Minibinder variants against a Methanosarcina amidase domain-containing protein

The target was an amidase domain-containing protein from an unclassified Methanosarcina, possibly a single domain of it. Its binding site consisted mostly of loops and was rich in tyrosines. Nothing here was measured: every structure and outcome was computed.

Target sequence: MLYPGDNCYETGADGHIITLHNNENTIDPTYQQMVNFIKSDQTDKIPYNYSSFECTDFAERVHNNAEAAGYKCAWVDINFVNNGAVHACNAFNTVDRGLVFIDCTNYGNRDNDKIVDLKVGKGYKPEGIGDCCYIYYSMGIVKNYQIYW

Starting binder, 67 residues: MPGLSPEERDEAVKHDLDNILGLVGFALEALREARKRASSSDQRNIVDEAARKLSEIMKRINEYIAQ

Co-folded model of the target and the binder:
Amino acid sequence: MLYPGDNCYETGADGHIITLHNNENTIDPTYQQMVNFIKSDQTDKIPYNYSSFECTDFAERVHNNAEAAGYKCAWVDINFVNNGAVHACNAFNTVDRGLVFIDCTNYGNRDNDKIVDLKVGKGYKPEGIGDCCYIYYSMGIVKNYQIYW
Amino acid sequence: MPGLSPEERDEAVKHDLDNILGLVGFALEALREARKRASSSDQRNIVDEAARKLSEIMKRINEYIAQ
Repeated sequence: MLYPGDNCYETGADGHIITLHNNENTIDPTYQQMVNFIKSDQTDKIPYNYSSFECTDFAERVHNNAEAAGYKCAWVDINFVNNGAVHACNAFNTVDRGLVFIDCTNYGNRDNDKIVDLKVGKGYKPEGIGDCCYIYYSMGIVKNYQIYW
Repeated sequence: MPGLSPEERDEAVKHDLDNILGLVGFALEALREARKRASSSDQRNIVDEAARKLSEIMKRINEYIAQ
């Protein structure tokens, strides 16, 4: 399986080029290690802002924080059918549950750390990790995605 | 037939608003993509005005949920 390199040419809301900082000594986490990291990471507390901090920025910070914490993390670029919209999230290649996609974008939801079953041709429907604050509406049919490790 | 307590009703409303926030967020991201494709300042201004309104809606919903 071929993964794109750690450089992408997308931008954050303010126009900076998304920059992924990889560490040589990262490991693939267990699912529970990943969940523990995501819940401790404060990225999902940053307010969404159309002009300064959007989905690409959330995914950039999660990626870089995970790598700094020792976990190999991907930045994921998603394109949707028929609306031209794009989105970004993260991925972890968990040793016990395989590839898992995580969406930490904070739209103001009460639980902004979300898991998603990302598949071409499927509606993008992040669901909260745990028992509350699910997102039930599809945000669009996934056309394709690229994973940047 | 069981009814919802005031607390259960409030939780159901907040749950629906969580979903609405997701749709608003995705609409803002679609507007950003449209802004990148705009060919004139007039088109960018139309997009930015829509984005300001959606950002205000997002703020109002956030304030309600935080109560």

The binder met the site mainly through its first helix, with support from the second. Below, target residues are marked as such, and all others belong to the binder. Each variant was made from the running best, initially the starting design, and compared with it.

(1) p.Ile20Ala + p.Glu33Asp + p.Arg35Glu altered the first helix. Ile20 had no stable contact, Glu33 grazed target Gly84 and Val86, and Arg35 grazed target Tyr50. Predicted affinity was about the same, and the starting design was kept. Asp33 settled against target Gly84, while Glu35 stayed marginal. These positions probably contributed little at this stage.

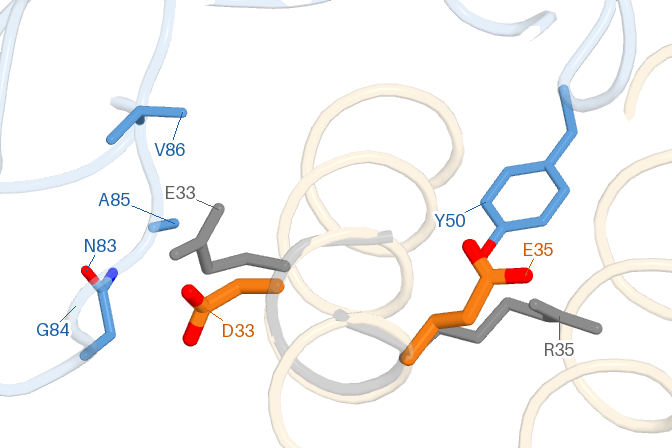
p.Glu33Asp + p.Arg35Glu, with old side chains in gray, new ones in orange, and target Tyr50, Gly84 and Val86 in blue. These views use one predicted model apiece and draw its polar contacts as dashes; only those that persist from model to model count as bonds in the text.

(2) p.Glu29Asp shortened a first-helix side chain that lay against target Tyr48, Cys55 and Tyr107 and hydrogen-bonded to target His87 and Tyr107. Predicted affinity was higher, making this the running best. Asp29 kept those hydrogen bonds and added others to target Tyr48 and the backbone of target Cys55. The shorter acid apparently fitted this polar pocket better, despite the nearby negative charge of target Glu54.

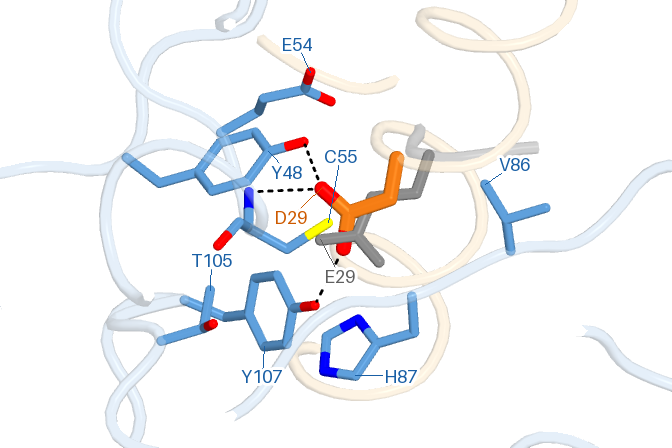
p.Glu29Asp among target Tyr48, Glu54, Cys55, His87 and Tyr107.

(3) p.Asp29Gln + p.Ala30Glu + p.Asp48Ser replaced the pocket aspartate, an alanine that brushed target Ala85, and a second-helix aspartate hydrogen-bonded to target Tyr50. The set was predicted to be harmful. Gln29 still bonded to target His87 and Tyr107 but not to target Tyr48 or Cys55. Glu30 rested on target Ala85, and Ser48 made no lasting contact. The thinner pocket network may have been the cost.

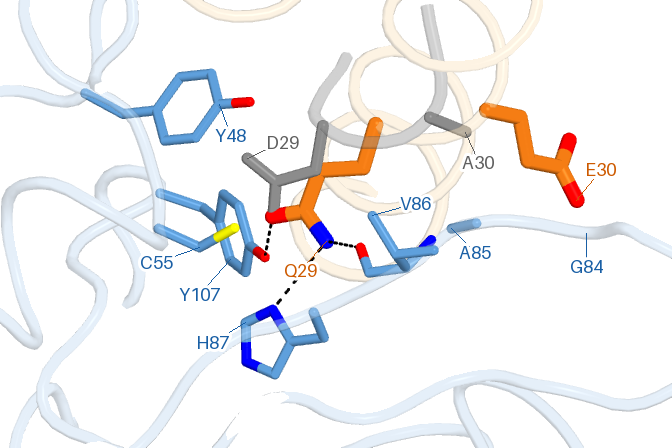
p.Asp29Gln + p.Ala30Glu with target Tyr48, Cys55, Ala85, His87 and Tyr107.

(4) p.His15Tyr + p.Leu28Met + p.Ala51Trp spanned both helices. In the first, His15 lay against target Tyr134, and Leu28 against target Tyr48 and Tyr50. In the second, Ala51 also met target Tyr50. By the model, this variant was far less likely to bind. It could not be placed reliably, so crowding of target Tyr50 by the tryptophan was only a conjecture.

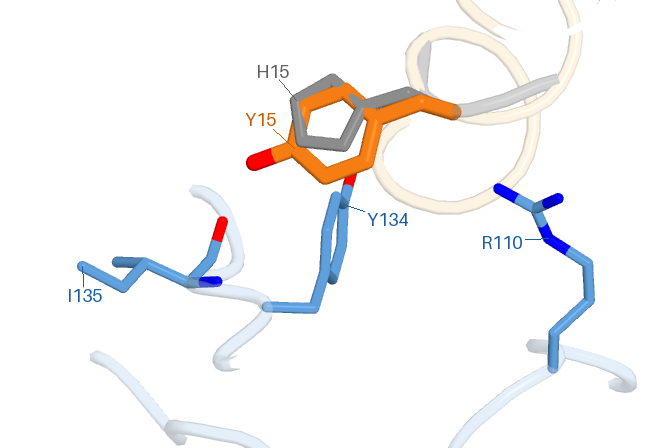
p.His15Tyr laid onto the earlier design's pose, near target Arg110, Tyr134 and Ile135.

(5) p.Asn19His + p.Leu31Val + p.Arg32His changed the first helix. Asn19 bonded to the backbone of target Tyr137, and Leu31 skimmed target Tyr50. Arg32 lay across target Ala13, Tyr50 and Glu54, bonding to that tyrosine's backbone. Predicted affinity was much lower. His19 touched target Tyr136 and Tyr137, Val31 met target Tyr50, and His32 kept the arginine's neighbours. Neither histidine retained the backbone bond, and Lys36 lost its salt bridge to target Glu54. These polar losses may have added up.

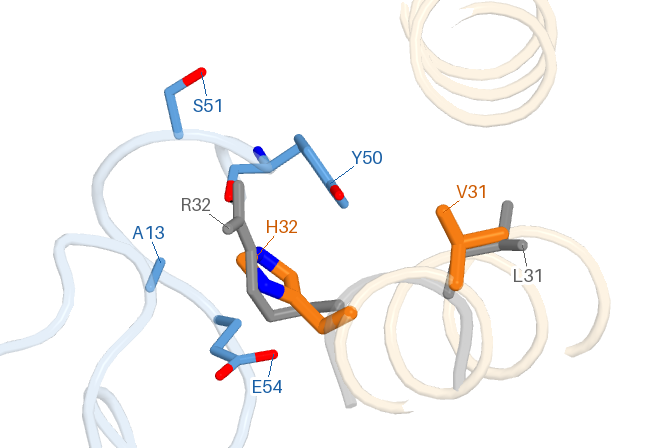
p.Leu31Val + p.Arg32His beside target Ala13, Tyr50, Ser51 and Glu54.

(6) p.Ser55Ala removed the hydroxyl from a second-helix residue that only just reached target Tyr50. The mutation was predicted to be harmless, but brought no gain and was not kept. Ala55 had no stable contact, suggesting that the serine's light touch mattered little.

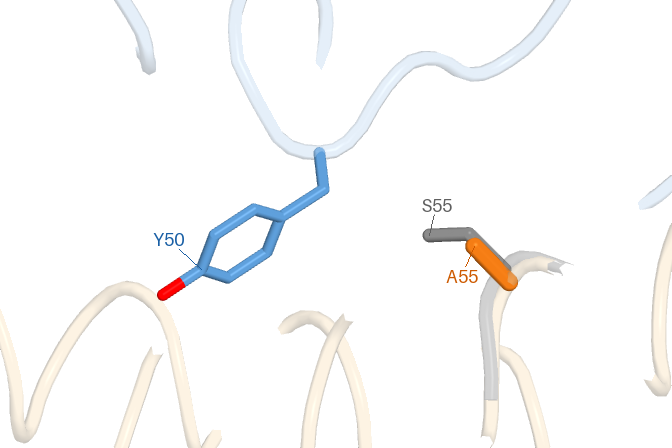
p.Ser55Ala near target Tyr50.

(7) p.Asn19Leu + p.Asp29Phe + p.Asn62Lys replaced the asparagine bonded to target Tyr137, the pocket aspartate, and a second-helix residue that grazed target Tyr107 and Gly108. The combination was predicted to be very harmful. No dependable binding arrangement emerged. A phenyl ring cannot reproduce aspartate's hydrogen bonds, which offered a plausible but unisolated cause.

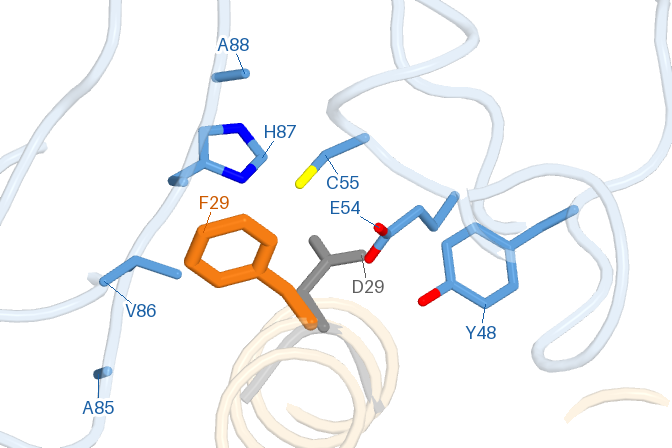
p.Asp29Phe laid onto the earlier design's pose, among target Tyr48, Glu54, Cys55 and His87.

(8) p.Ala30Leu + p.Leu31Ala + p.Ala51Leu exchanged small and large nonpolar side chains. Ala30 brushed target Ala85, while Leu31 skimmed target Tyr50 and Ala51 sat against it. Predicted affinity came out far lower. Leu30 reached target Asn83 and Ala85, Ala31 lost contact, and Leu51 stayed on target Tyr50. Leu28 left that tyrosine and Asp29 lost its backbone bond to target Tyr48, hinting that added bulk had displaced the first helix.

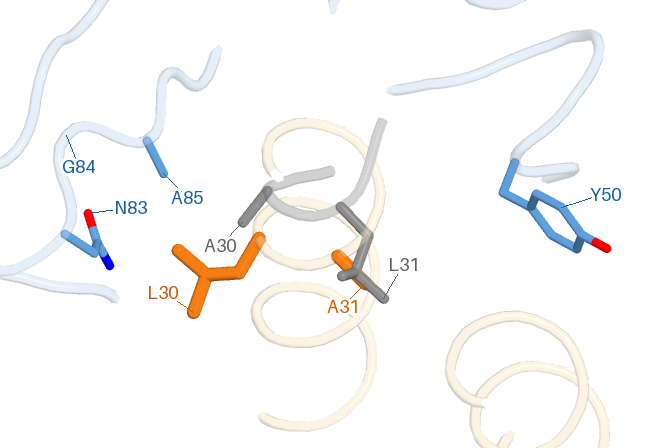
p.Ala30Leu + p.Leu31Ala with target Tyr50, Asn83 and Ala85.

(9) p.His15Arg + p.Gly22Pro + p.Asp29Glu changed the histidine on target Tyr134, a first-helix glycine faintly touching target Tyr107, Asn109 and Met139, and the pocket aspartate. The variant was about as likely to bind, by the model, and was not adopted. Arg15 only grazed target Arg110, Pro22 met target Tyr107, and Glu29 bonded to target Tyr48, His87 and Tyr107. Since glutamate had been inferior to aspartate earlier, the other mutations may have compensated.

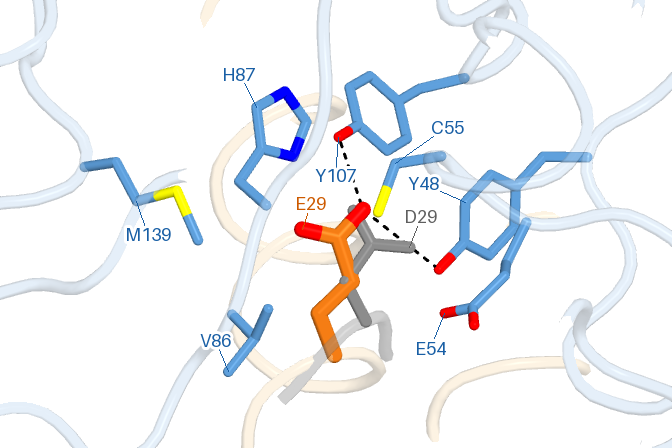
p.Asp29Glu among target Tyr48, Cys55, His87 and Tyr107.

(10) p.Lys14Phe + p.Lys36Arg + p.Asp48Gly involved both helices. Lys14 brushed target Arg110, Lys36 hydrogen-bonded to target Thr11 and paired with target Glu54, and Asp48 bonded to target Tyr50. Predicted affinity was lower. Phe14 lay against target Arg110, but neither Arg36 nor Gly48 held a contact. The loss of the lysine's bonds probably hurt, and glycine may also have loosened the second helix.

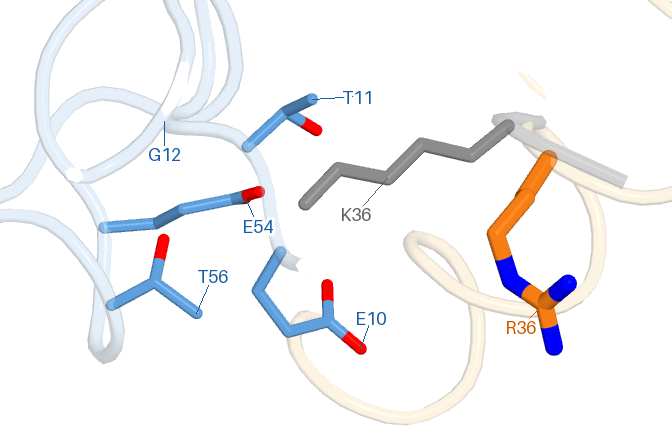
p.Lys36Arg near target Glu10, Thr11 and Glu54.

(11) p.Ala30Ile + p.Ala51Glu + p.Asn62Asp replaced the alanines beside target Ala85 and Tyr50 and the asparagine skimming target Tyr107 and Gly108. By the model, binding became much less likely. Ile30 rested on target Ala85, Glu51 rested on target Tyr50, and Asp62 stayed peripheral. Leu28 lost its contact with that tyrosine and Arg32 its hydrogen bond to it, again suggesting crowding at position 51.

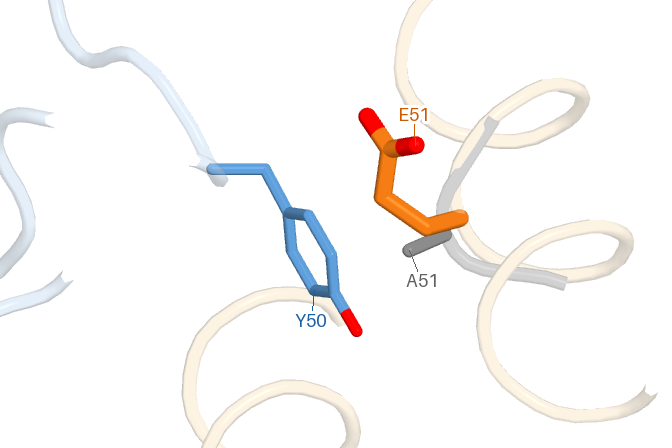
p.Ala51Glu beside target Tyr50.

(12) p.Ala51Met changed only the second-helix alanine against target Tyr50. On its own, it was predicted to be strongly harmful. Met51 still met the ring, but Asp29 lost its packing and backbone bond with target Tyr48. A side chain larger than alanine seemed to prop the binder away from the pocket, consistent with the tryptophan, leucine and glutamate variants.

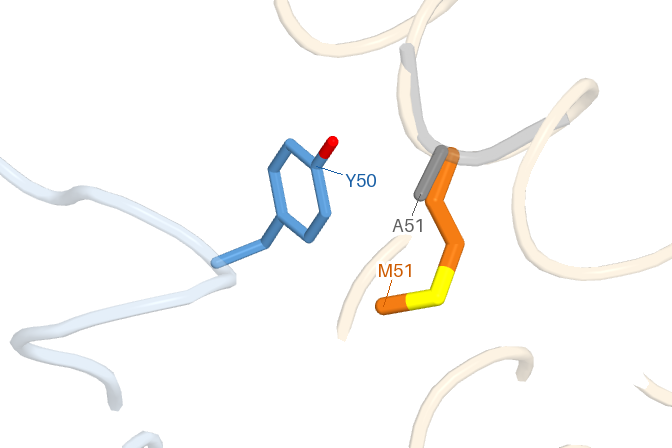
p.Ala51Met beside target Tyr50.

(13) p.Leu23His + p.Arg32Val + p.Asp48Val replaced a first-helix leucine on target Tyr137, the arginine across target Ala13, Tyr50 and Glu54, and the aspartate bonded to target Tyr50. The variant was more likely to bind, by the model, and became the running best. His23 met target Met139. Val32 kept the arginine's packing partners, Val48 only grazed target Tyr50, and Arg35 gained a bond to the backbone of target Ala13. Compact packing at position 32 may have outweighed the lost hydrogen bonds, although this variant did not separate the mutations.

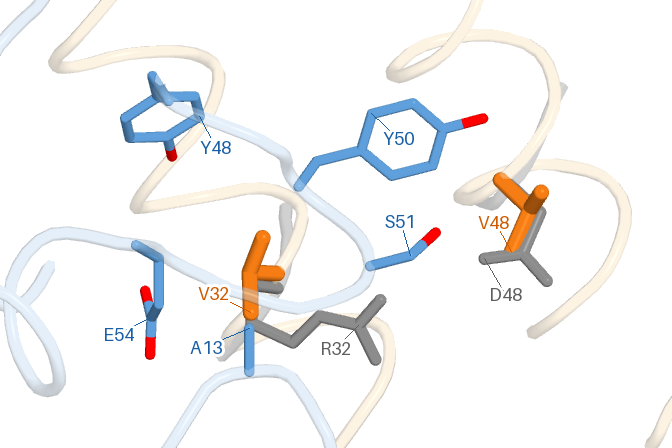
p.Arg32Val + p.Asp48Val with target Ala13, Tyr48, Tyr50 and Glu54.

(14) p.His15Glu + p.Asp16Ser + p.Asn62Val altered His15 on target Tyr134, Asp16, which had no regular partner, and Asn62, by then against target Gly108. Together they were predicted to be helpful, and all were carried into the new running best. Glu15 lightly touched target Arg110, Ser16 stayed free, and Val62 rested on target Gly108. Phe26 shifted from target His87, Tyr107 and Tyr124 toward target Ala85, and Arg37 bonded to the backbone of target Asn83. An acid near target Arg110 may have helped, but the contacts gave no clear explanation.

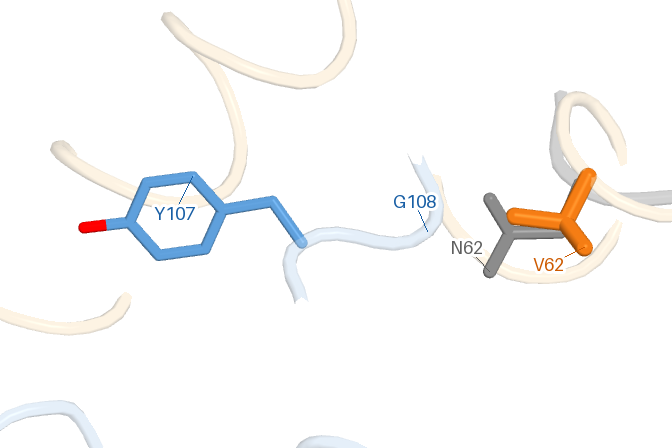
p.Asn62Val near target Tyr107 and Gly108.

(15) p.Leu28Met + p.Val32Trp + p.Arg52Glu replaced the leucine on target Tyr48, the valine on target Ala13, Tyr50 and Glu54, and a second-helix arginine grazing target Tyr50. Predicted affinity was far lower. Met28 added target Tyr50, Glu52 lost contact, and Trp32 spread onto target Thr11, Gly12 and Thr56. Meanwhile Asp29 lost its bond to target Cys55, so the large ring may have gained surface at the pocket's expense.

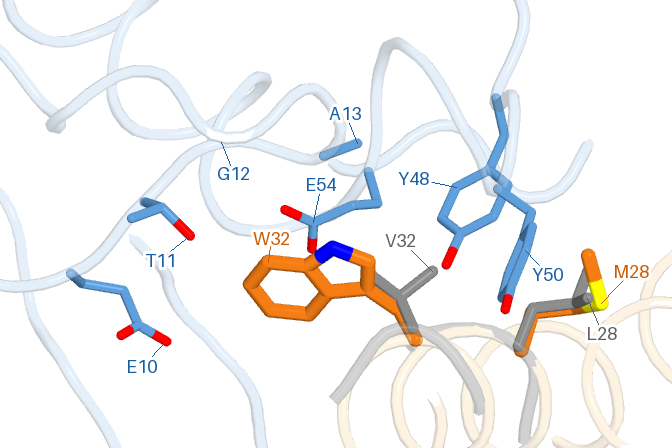
p.Leu28Met + p.Val32Trp among target Thr11, Ala13, Tyr48, Tyr50 and Glu54.

(16) p.Val32Arg restored the original residue in place of the valine on target Ala13, Tyr50 and Glu54. This single reversal was predicted to be very harmful. Arg32 formed salt bridges with target Glu10 and Glu54, but Asp29, Arg35 and Lys36 lost their bonds to the backbones of target Cys55, Ala13 and Thr11, respectively. This isolated valine's advantage in this background, which probably lay in leaving its neighbours room to bond.

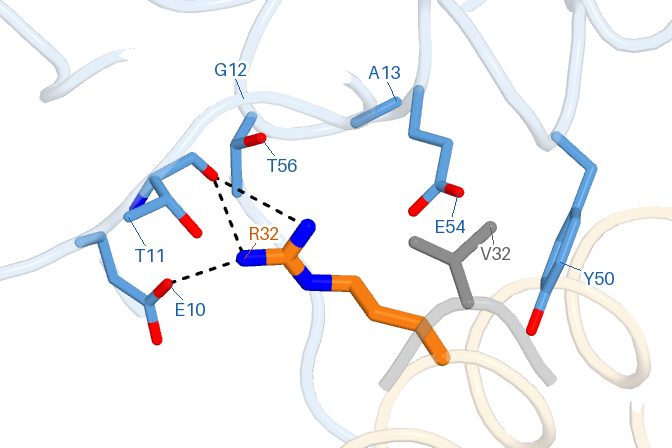
p.Val32Arg among target Glu10, Thr11, Ala13, Tyr50 and Glu54.

(17) p.Asp18Gly + p.His23Leu + p.Phe26Met changed the first helix. Asp18 bonded to target Asn109 and Arg110, His23 by then lay on target Tyr137, and Phe26 sat against target Phe80, Ala85 and Met139. The model made this variant less likely to bind. Gly18 retained only a backbone bond to target Asn109, Leu23 stayed on target Tyr137, and Met26 reached only target Met139. Losing the aspartate's salt bridge, the aromatic packing, or both was the likely cause.

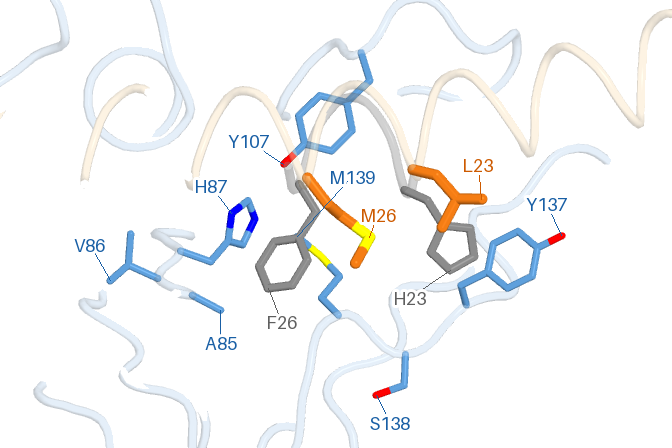
p.His23Leu + p.Phe26Met with target Ala85, His87, Tyr137 and Met139.

(18) p.Arg35Phe + p.Arg37Tyr + p.Arg52Phe exchanged arginines for aromatics. Arg35 bonded to the backbones of target Ala13 and Tyr50, Arg37 bonded to that of target Asn83, and Arg52 brushed target Tyr50. Predicted affinity was much lower. Phe35 and Tyr37 found no stable partners, and Phe52 remained marginal. The rings presumably could not replace arginine's long, flexible reach to backbone carbonyls.

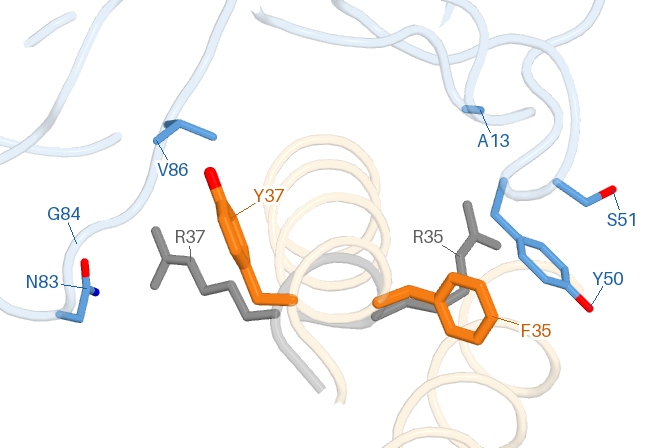
p.Arg35Phe + p.Arg37Tyr near target Ala13, Tyr50 and Asn83.

The best design overall was variant 14, with a confidently modelled interface and far higher predicted affinity than the start. It carried p.His15Glu + p.Asp16Ser + p.Leu23His + p.Glu29Asp + p.Arg32Val + p.Asp48Val + p.Asn62Val.

Final binder: MPGLSPEERDEAVKESLDNILGHVGFALDALVEARKRASSSDQRNIVVEAARKLSEIMKRIVEYIAQ

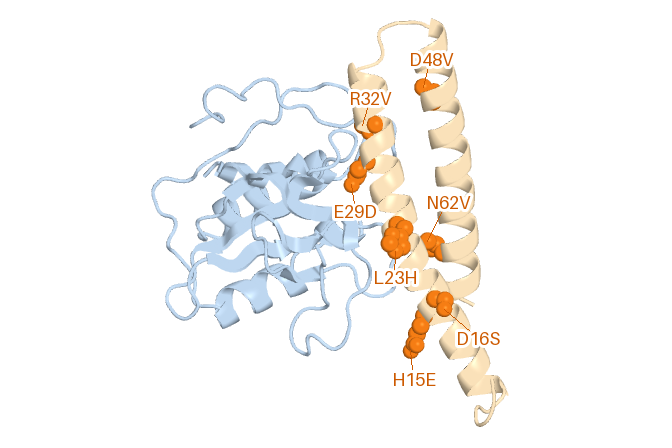
The whole final complex, with the target in pale blue, the binder in pale orange, and side chains that differ from the start as orange spheres.

The predictions most clearly favored aspartate at binder position 29, bonded to target Tyr48, Cys55, His87 and Tyr107; compact valine at 32, against target Ala13, Tyr50 and Glu54; and alanine at 51, against target Tyr50. Single mutations supported each choice.

Combined mutations gave weaker support for aspartate at 18 beside target Asn109 and Arg110, phenylalanine at 26 against target Phe80 and Met139, lysine at 36 between target Thr11 and Glu54, and arginines at 35 and 37 once they reached the target backbone. Leu21, Leu28, Met58, Val62 and Ile65 supplied the surrounding nonpolar packing.

The predictions disfavored larger residues at 51, long or bulky ones at 32, and variants lacking an acid at 29. Extra contacts, even salt bridges, tended not to raise predicted affinity when they came at the expense of the hydrogen bonds around Asp29.